User: How can a small protein cover exposed leucines while accommodating the charged side chains around them? That is the problem at this site on a PD(D/E)XK endonuclease domain-containing protein from Terriglobia.

Target: MRKDPAPRPNRTRRARPKSSPGKPSPSRTNRDTPAQRPPKSEKTARDYELTTKRRGELSELAFVYKAASLGFHVAKPYGDSERYDFILDAGHRLWRIQVKSTTTLLCGLYRINAHRRTNNGAVPYQPGEIDFLIAHIIPENAWFILPIALIQDRTSVLLAPRRHPRGPGLFGTYREAWHLLRNP

Starting minibinder: DRLRELAARVVRAKADPRERREIISYIKLRFPDPGEFRYFLRKLRELAEKYGEEKVLKVVREFEQ

Predicted starting complex, target first:
């Protein structure tokens, strides 16, 4: 008899018992005019406290909800896997999924990390490790469905924002491309 | 004004050369007027020279052809 669903691998929850590490020190970017520097760093500090870990947890939950709403079934692997976050059941096939998220623009494009960390540095995900990298653009609540073969030699992917006059960007056809999970 | 600030962001961006090419290519599409893109490139070159950003200058030269 198999046990109930795998225990939630909520290791990330225990790693951050509070939302806020110490407030970042005012950097040397705080110039010589301290009285004229309003607490801009206060807003930035709150952005720091919405950390990559919390953001990642929320994006994984959002992915599960979104995928279920589209008729997919999602399973979390039992144990600790550094290669992918989920198995997605599309009916005809099971896919290995890595979810990544971003909140900010880099010179007009959203940057998504497409690598794993090793002792030898950042290594791009490869087709033998995952099938799709699914990118969550949090400010837009938008998703890119990226087959790994498309991006296998990249440590990062640059994704164009919605409603940009410059057009959809290099990967624009993969925005909301959930159909690729059924018809790759 | 805005173009100079955009160039400063590109010079300061923590990006590898492939990322920089993609960013600059995307910026180019923003400017249907080629004169505006050339002005942006000139500011980008000036800032990269000022800060000694040789990797940025190599990418700039690809767009100046």
């Amino acid at each position: 008899m198999r046990k109930d669903p795998a225990p939630r691998p909520n290791r990330t929850r225990r790693a951050r018992p509070k939302s806020s590490p110490g407030k970042p020190s005012p950097s040397r970017t705080n110039r010589d005019t301290p009285a004229q520097r309003p607490p801009k760093s206060e807003k930035t500090a709150r952005d720091y406290e919405l950390t990559t870990k919390r953001r990642g947890e929320l994006s994984e939950l959002a992915f599960v909800y979104k995928a279920a709403s589209l008729g997919f079934h999602v399973a979390k692997p039992y144990g600790d896997s550094e290669r992918y976050d989920f198995i997605l059941d599309a009916g005809h096939r099971l896919w290995r999924i890595q979810v990544k998220s971003t909140t900010t623009l880099l010179c007009g494009l959203y940057r998504i990390n497409a690598h794993r960390r090793t002792n030898n540095g950042a290594v791009p995900y490869q087709p033998g490790e995952i099938d799709f990298l699914i990118a969550h653009i949090i400010p837009e609540n938008a998703w890119f469905i990226l087959p790994i073969a498309l991006i296998q030699d990249r440590t990062s992917v640059l994704l164009a924002p919605r409603r940009h006059p410059r057009g959809p960007g290099l990967f624009g056809t993969y925005r909301e491309a959930w159909h690729l999970l059924r018809n790759p | 004004d805005r173009l100079r600030e955009l160039a400063a962001r590109v010079v300061r961006a923590k990006a590898d050369p492939r990322e920089r090419r993609e960013i600059i290519s995307y910026i180019k599409l923003r400017f249907p007027d080629p004169g505006e893109f050339r002005y942006f490139l000139r500011k980008l070159r000036e800032l990269a020279e000022k800060y000694g950003e040789e990797k940025v200058l190599k990418v700039v030269r690809e767009f100046e052809q």

Advisor: It has to match both kinds of surface, since burying an unpaired charge is costly. All structures and outcomes here are computed, with no experiment behind them.

The binder has 65 residues, so every residue numbered above 100 is the target's. Its second helix makes most of the starting contacts: Ile23 and Tyr26 cover target leucines, while Glu19 and Glu22 form salt bridges with Arg111 and Arg154, respectively. Each variant is built on and compared with the template, the best design so far.

User: What does Leu29Glu do?

Advisor: It is predicted to boost binding and becomes the template. Leu29, on the second helix, rests against the target's Arg166, whereas glutamate only grazes it. A negative charge probably suits this positive neighborhood better.

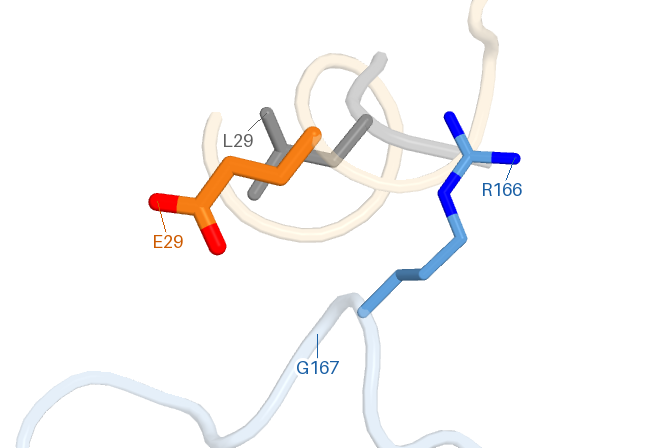
Leu29Glu near Arg166 and Gly167, with the old side chain gray, the new one orange and target residues blue. Each close-up shows one of several predicted models, with close polar atoms joined by dashes; the text goes by what most predictions agree on, which may be fewer bonds.

User: And Ala13Asp?

Advisor: This variant is expected to be a far weaker binder. Ala13, in the loop between the first two helices, lightly touches the target's Leu106 and Cys107. With aspartate, no reliable binding arrangement emerges, perhaps because charge is unwelcome beside that nonpolar patch.

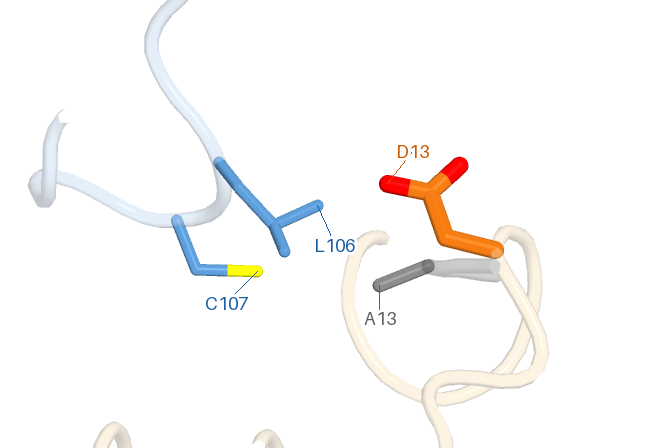
Ala13Asp overlaid on the template's pose, near Leu106 and Cys107.

User: What about Glu19Val+Glu22Ala?

Advisor: The pair is predicted to diminish binding sharply, leaving the binder's placement uncertain. Neither new side chain can form a salt bridge, and valine cannot replace Glu19's hydrogen bond to the target's Ser156. Those losses are the likely cause, though their shares are unknown.

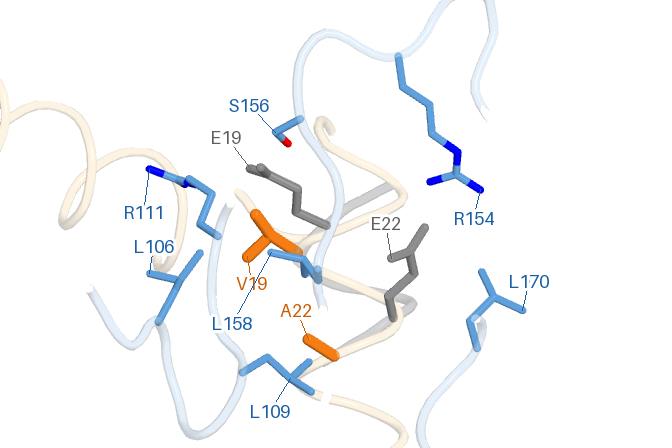
Glu19Val+Glu22Ala overlaid on the template's pose, near Arg111, Arg154 and Ser156.

User: How does Arg18Gln+Ile23Val fare?

Advisor: A much weaker binder is expected. Early in the second helix, glutamine keeps little of Arg18's contact with the target's Arg154. Valine still meets Leu106 and Cys107 but loses Leu158, and the binder shifts. Either shortened side chain could be responsible.

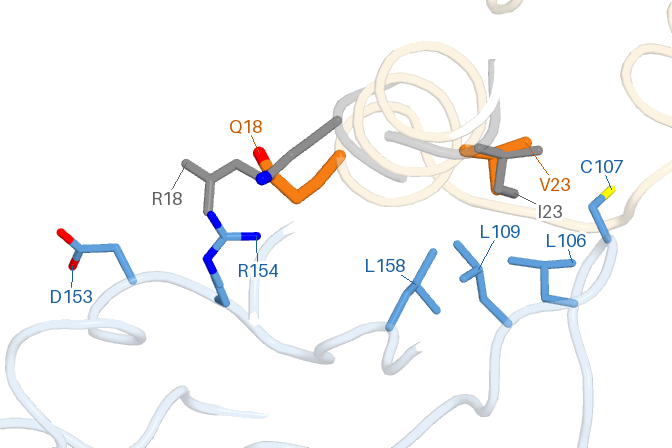
Arg18Gln+Ile23Val with Leu106, Cys107, Arg154 and Leu158.

User: And Lys14Pro+Ile27Gln?

Advisor: This is expected to be a stronger binder, and both mutations join Glu29 in the template. Proline keeps the backbone hydrogen bond to the target's Arg111 and may stiffen the binder's loop. On the second helix, Ile27 has no lasting contact, but glutamine hydrogen-bonds to Cys107's backbone. Tyr26 also gains contact with Gly108, and Glu29 a hydrogen bond to His164. Neither mutation can be credited alone.

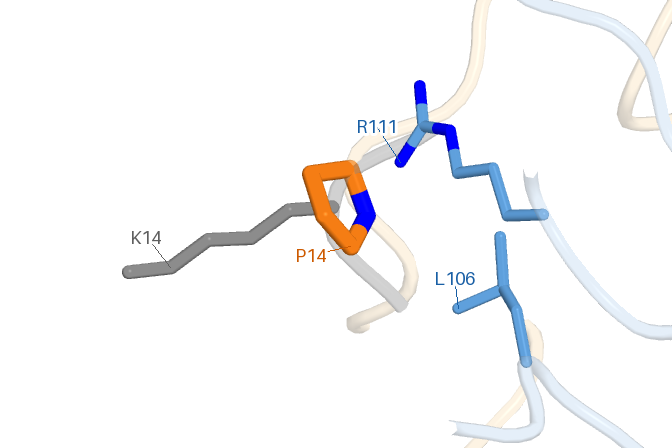
Lys14Pro beside Leu106 and Arg111.

User: What happens with Asp16Ser+Arg30Glu?

Advisor: Together they are predicted to diminish binding. Loop position 16 has no stable target contact either way, and position 30 loses only a glancing touch on the target's Pro165. The contacts leave this decline unexplained.

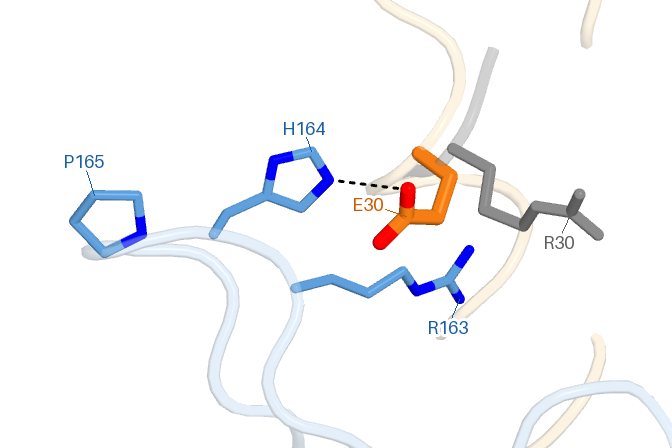
Arg30Glu near Arg163, His164 and Pro165.

User: What about Tyr26Leu?

Advisor: It is expected to be a far weaker binder. Tyrosine lies against the target's Gly108, Leu109, Pro161 and His164, while leucine meets Leu170 instead. The binder moves, losing Glu22's contact with Leu170 and Glu29's hydrogen bond to His164. The broad ring appears to seat the helix.

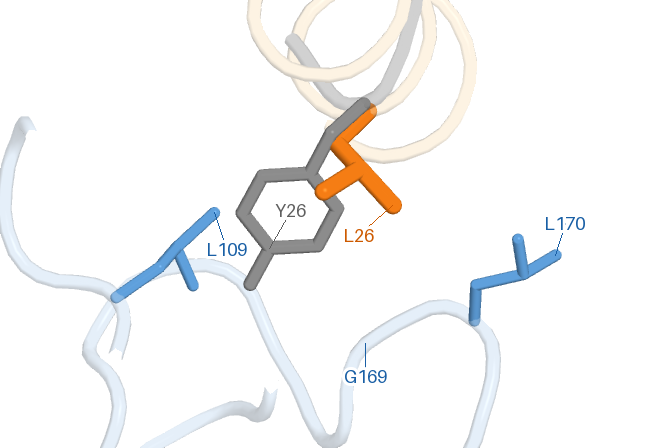
Tyr26Leu near Leu109 and Leu170, with the template overlaid on the new pose.

User: And Glu22Pro+Glu29Gln?

Advisor: These are predicted to diminish binding greatly, with no dependable pose. The charge pairing with the target's Arg154 disappears, as does the one near His164 and Arg166. Proline may also distort the helix, but the effects cannot be separated.

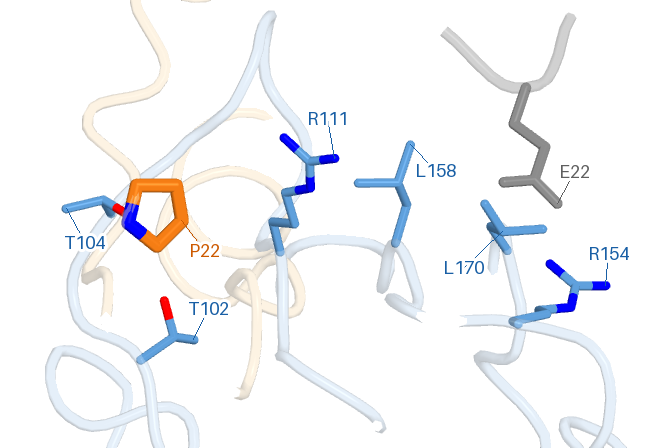
Glu22Pro overlaid on the template's pose, near Arg154, Leu158 and Leu170.

User: What does Arg9Gln do?

Advisor: Predicted binding is essentially unchanged, so the template stays. Either side chain at this first-helix position only brushes the target's Cys107. A new backbone hydrogen bond between Lys28 and Arg166 brings no evident benefit.

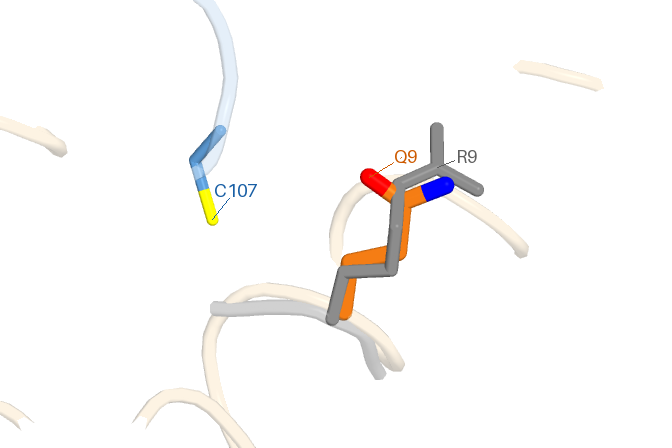
Arg9Gln beside Cys107.

User: How about Glu22Met?

Advisor: A weaker binder is expected. Glutamate pairs with the target's Arg154 and leans on Leu170; methionine instead touches Leu158 and Gly169. Tyr26 gains Leu170 and Glu29 gains Pro168, but Glu29's hydrogen bond to His164 goes. The new packing apparently cannot repay the lost polar bonds.

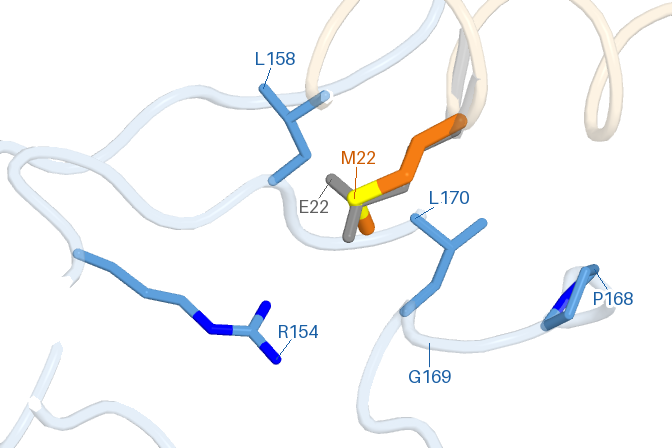
Glu22Met among Arg154, Leu158, Gly169 and Leu170.

User: And Glu22Tyr?

Advisor: This mutation is predicted to diminish binding severely. Tyrosine contacts the target's Leu109, Leu158 and Leu170 and hydrogen-bonds to Leu170's backbone, while Tyr26 gains Ala160 and Arg30 gains His164. Yet the Arg154 salt bridge and Glu29's bond to His164 vanish again, suggesting that they matter more than added surface contact.

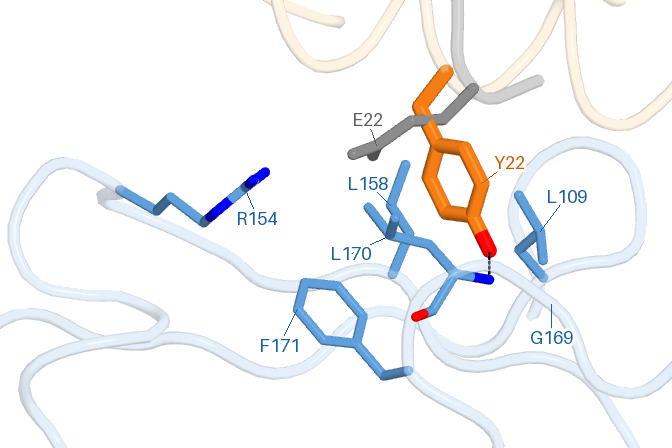
Glu22Tyr among Leu109, Arg154, Leu158 and Leu170.

User: What about Lys28Ile?

Advisor: The variant is expected to be a weaker binder. This second-helix lysine has no persistent target contact, and isoleucine merely skims Arg166, so the contacts offer no clear reason.

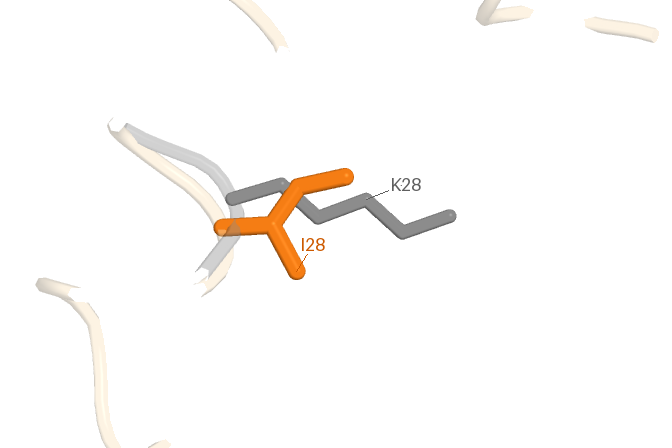
Lys28Ile, with the template overlaid on the new pose.

User: How does Val10Trp+Ala15Ile fare?

Advisor: It is predicted to diminish binding steeply. On the first helix, tryptophan rests on the target's Cys107 as valine does, and loop residue 15 gains contact with Leu106. The added bulk may fit poorly, but the contacts do not establish why.

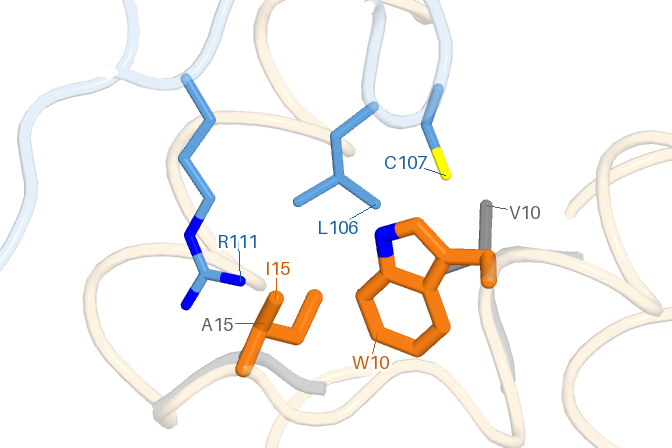
Val10Trp+Ala15Ile near Leu106, Cys107 and Arg111.

User: And Glu22Arg+Ile23Leu?

Advisor: A far weaker binder is expected, with no trustworthy placement. Arginine would face the target's Arg154 with a like charge, and leucine reshapes the side chain covering Leu106, Cys107 and Leu158. Both could contribute.

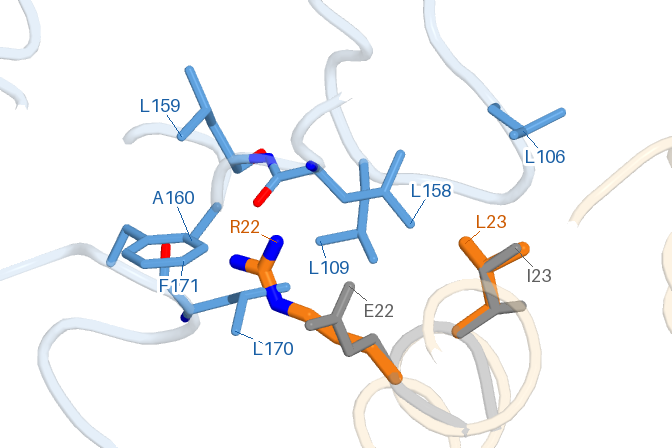
Glu22Arg+Ile23Leu overlaid on the template's pose, near Leu106, Leu158 and Leu170.

User: What happens with Val10Ser+Arg18Asn?

Advisor: The combination is predicted to diminish binding greatly. Serine hardly reaches the target's Cys107, and asparagine gives up Arg18's salt bridge to Asp153 and its packing against Arg154. Hydrogen bonds from Gln27 to Cys107 and Glu29 to His164 also disappear, suggesting that loosening spreads along the helix.

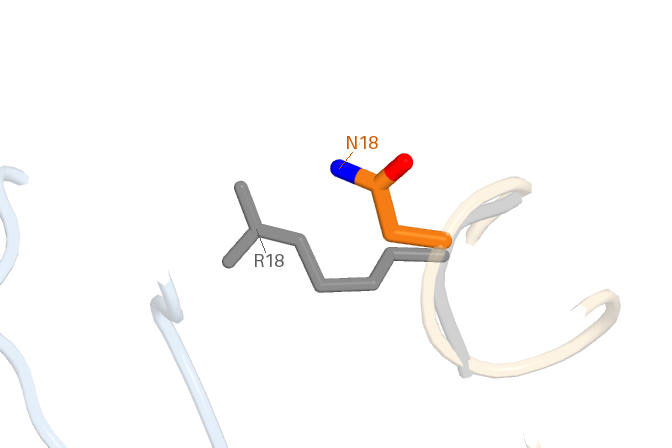
Arg18Asn, with the template overlaid on the new pose.

User: And Arg18Ala alone?

Advisor: It is expected to be a weaker binder. Alanine reaches neither Asp153 nor Arg154 on the target. Arginine's salt bridge and packing seem to outweigh any repulsion from Arg154.

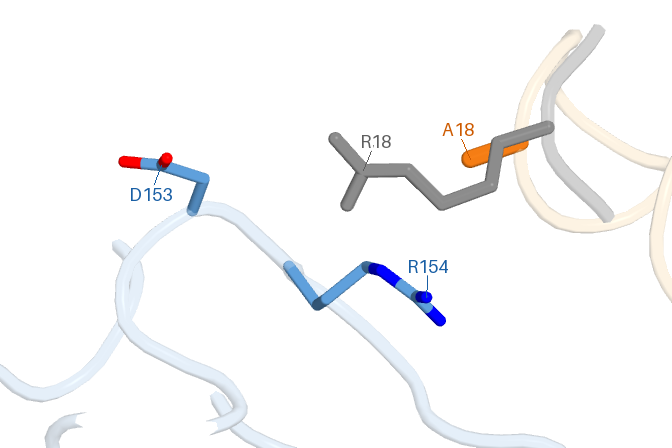
Arg18Ala beside Asp153 and Arg154.

User: What about Tyr26Gln+Glu29Lys?

Advisor: This pair is predicted to diminish binding sharply. Glutamine keeps the target's Leu109 and His164, hydrogen-bonding to the latter, but loses Gly108 and Pro161. Lysine retains the backbone hydrogen bond to Arg166 and lies against it, abandoning His164. Losing the ring and bringing positive charges together are both plausible costs.

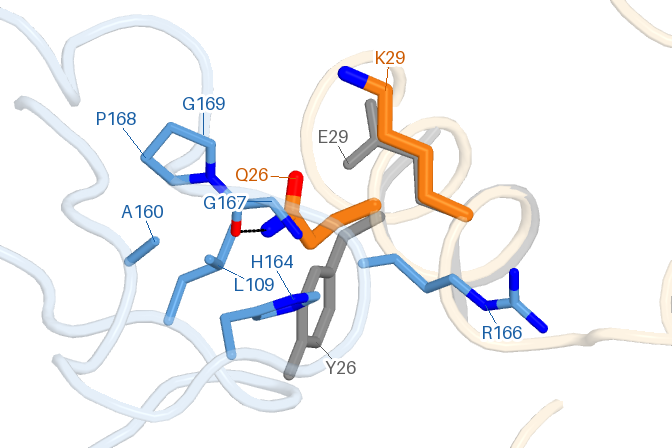
Tyr26Gln+Glu29Lys near Leu109, His164 and Arg166, with the template overlaid on the new pose.

User: And Ile23Asn+Lys28Ile?

Advisor: This is expected to be a much weaker binder, and its pose is uncertain. Asparagine puts a polar amide where isoleucine covers the target's Leu106, Cys107 and Leu158. Lys28Ile alone costs less, so Ile23Asn probably adds to the damage.

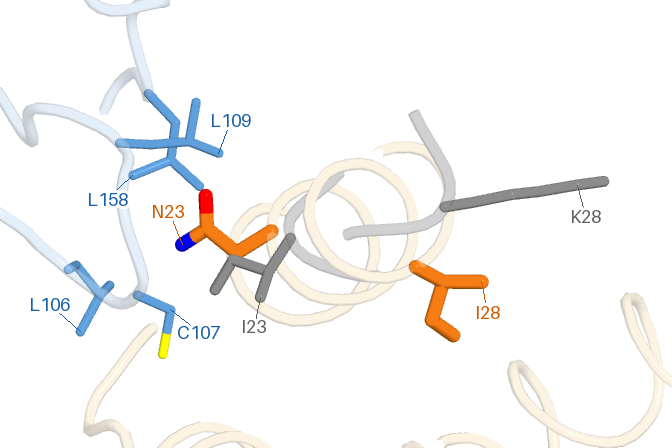
Ile23Asn+Lys28Ile overlaid on the template's pose, near Leu106, Cys107 and Leu158.

User: Which design comes out best overall?

Advisor: The one carrying Lys14Pro+Ile27Gln+Leu29Glu, which is expected to be a far stronger binder than the start and has a confidently predicted interface.

Final sequence: DRLRELAARVVRAPADPRERREIISYQKERFPDPGEFRYFLRKLRELAEKYGEEKVLKVVREFEQ

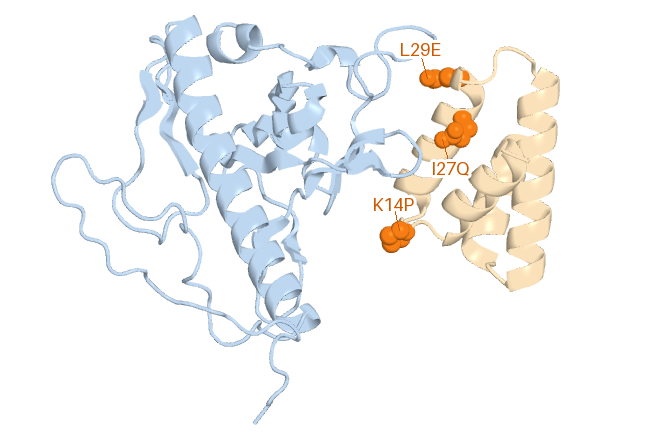
The final complex, with the target pale blue, the binder pale orange and the mutated side chains as orange spheres.

User: What does this target want from a binder?

Advisor: The predictions favor a helix with a nonpolar center and matched charges around it. At the center, Ile23 covers the target's Leu106, Cys107 and Leu158, with Val10 also on Cys107, while aromatic Tyr26 spans Gly108, Leu109, Pro161 and His164. Around them, Arg18 pairs with Asp153, Glu19 with Arg111, and Glu22 with Arg154, although Glu19 is never changed alone. Glutamate is preferred to leucine at 29, near His164 and Arg166, and Pro14 with hydrogen-bonding Gln27 is favored as a pair.

The predictions disfavor trading Glu22's charge for more packing, shortening Arg18, removing Tyr26's ring, or placing aspartate at 13 or isoleucine at 28. Paired mutations also caution against replacing Ile23 or enlarging positions 10 and 15 together.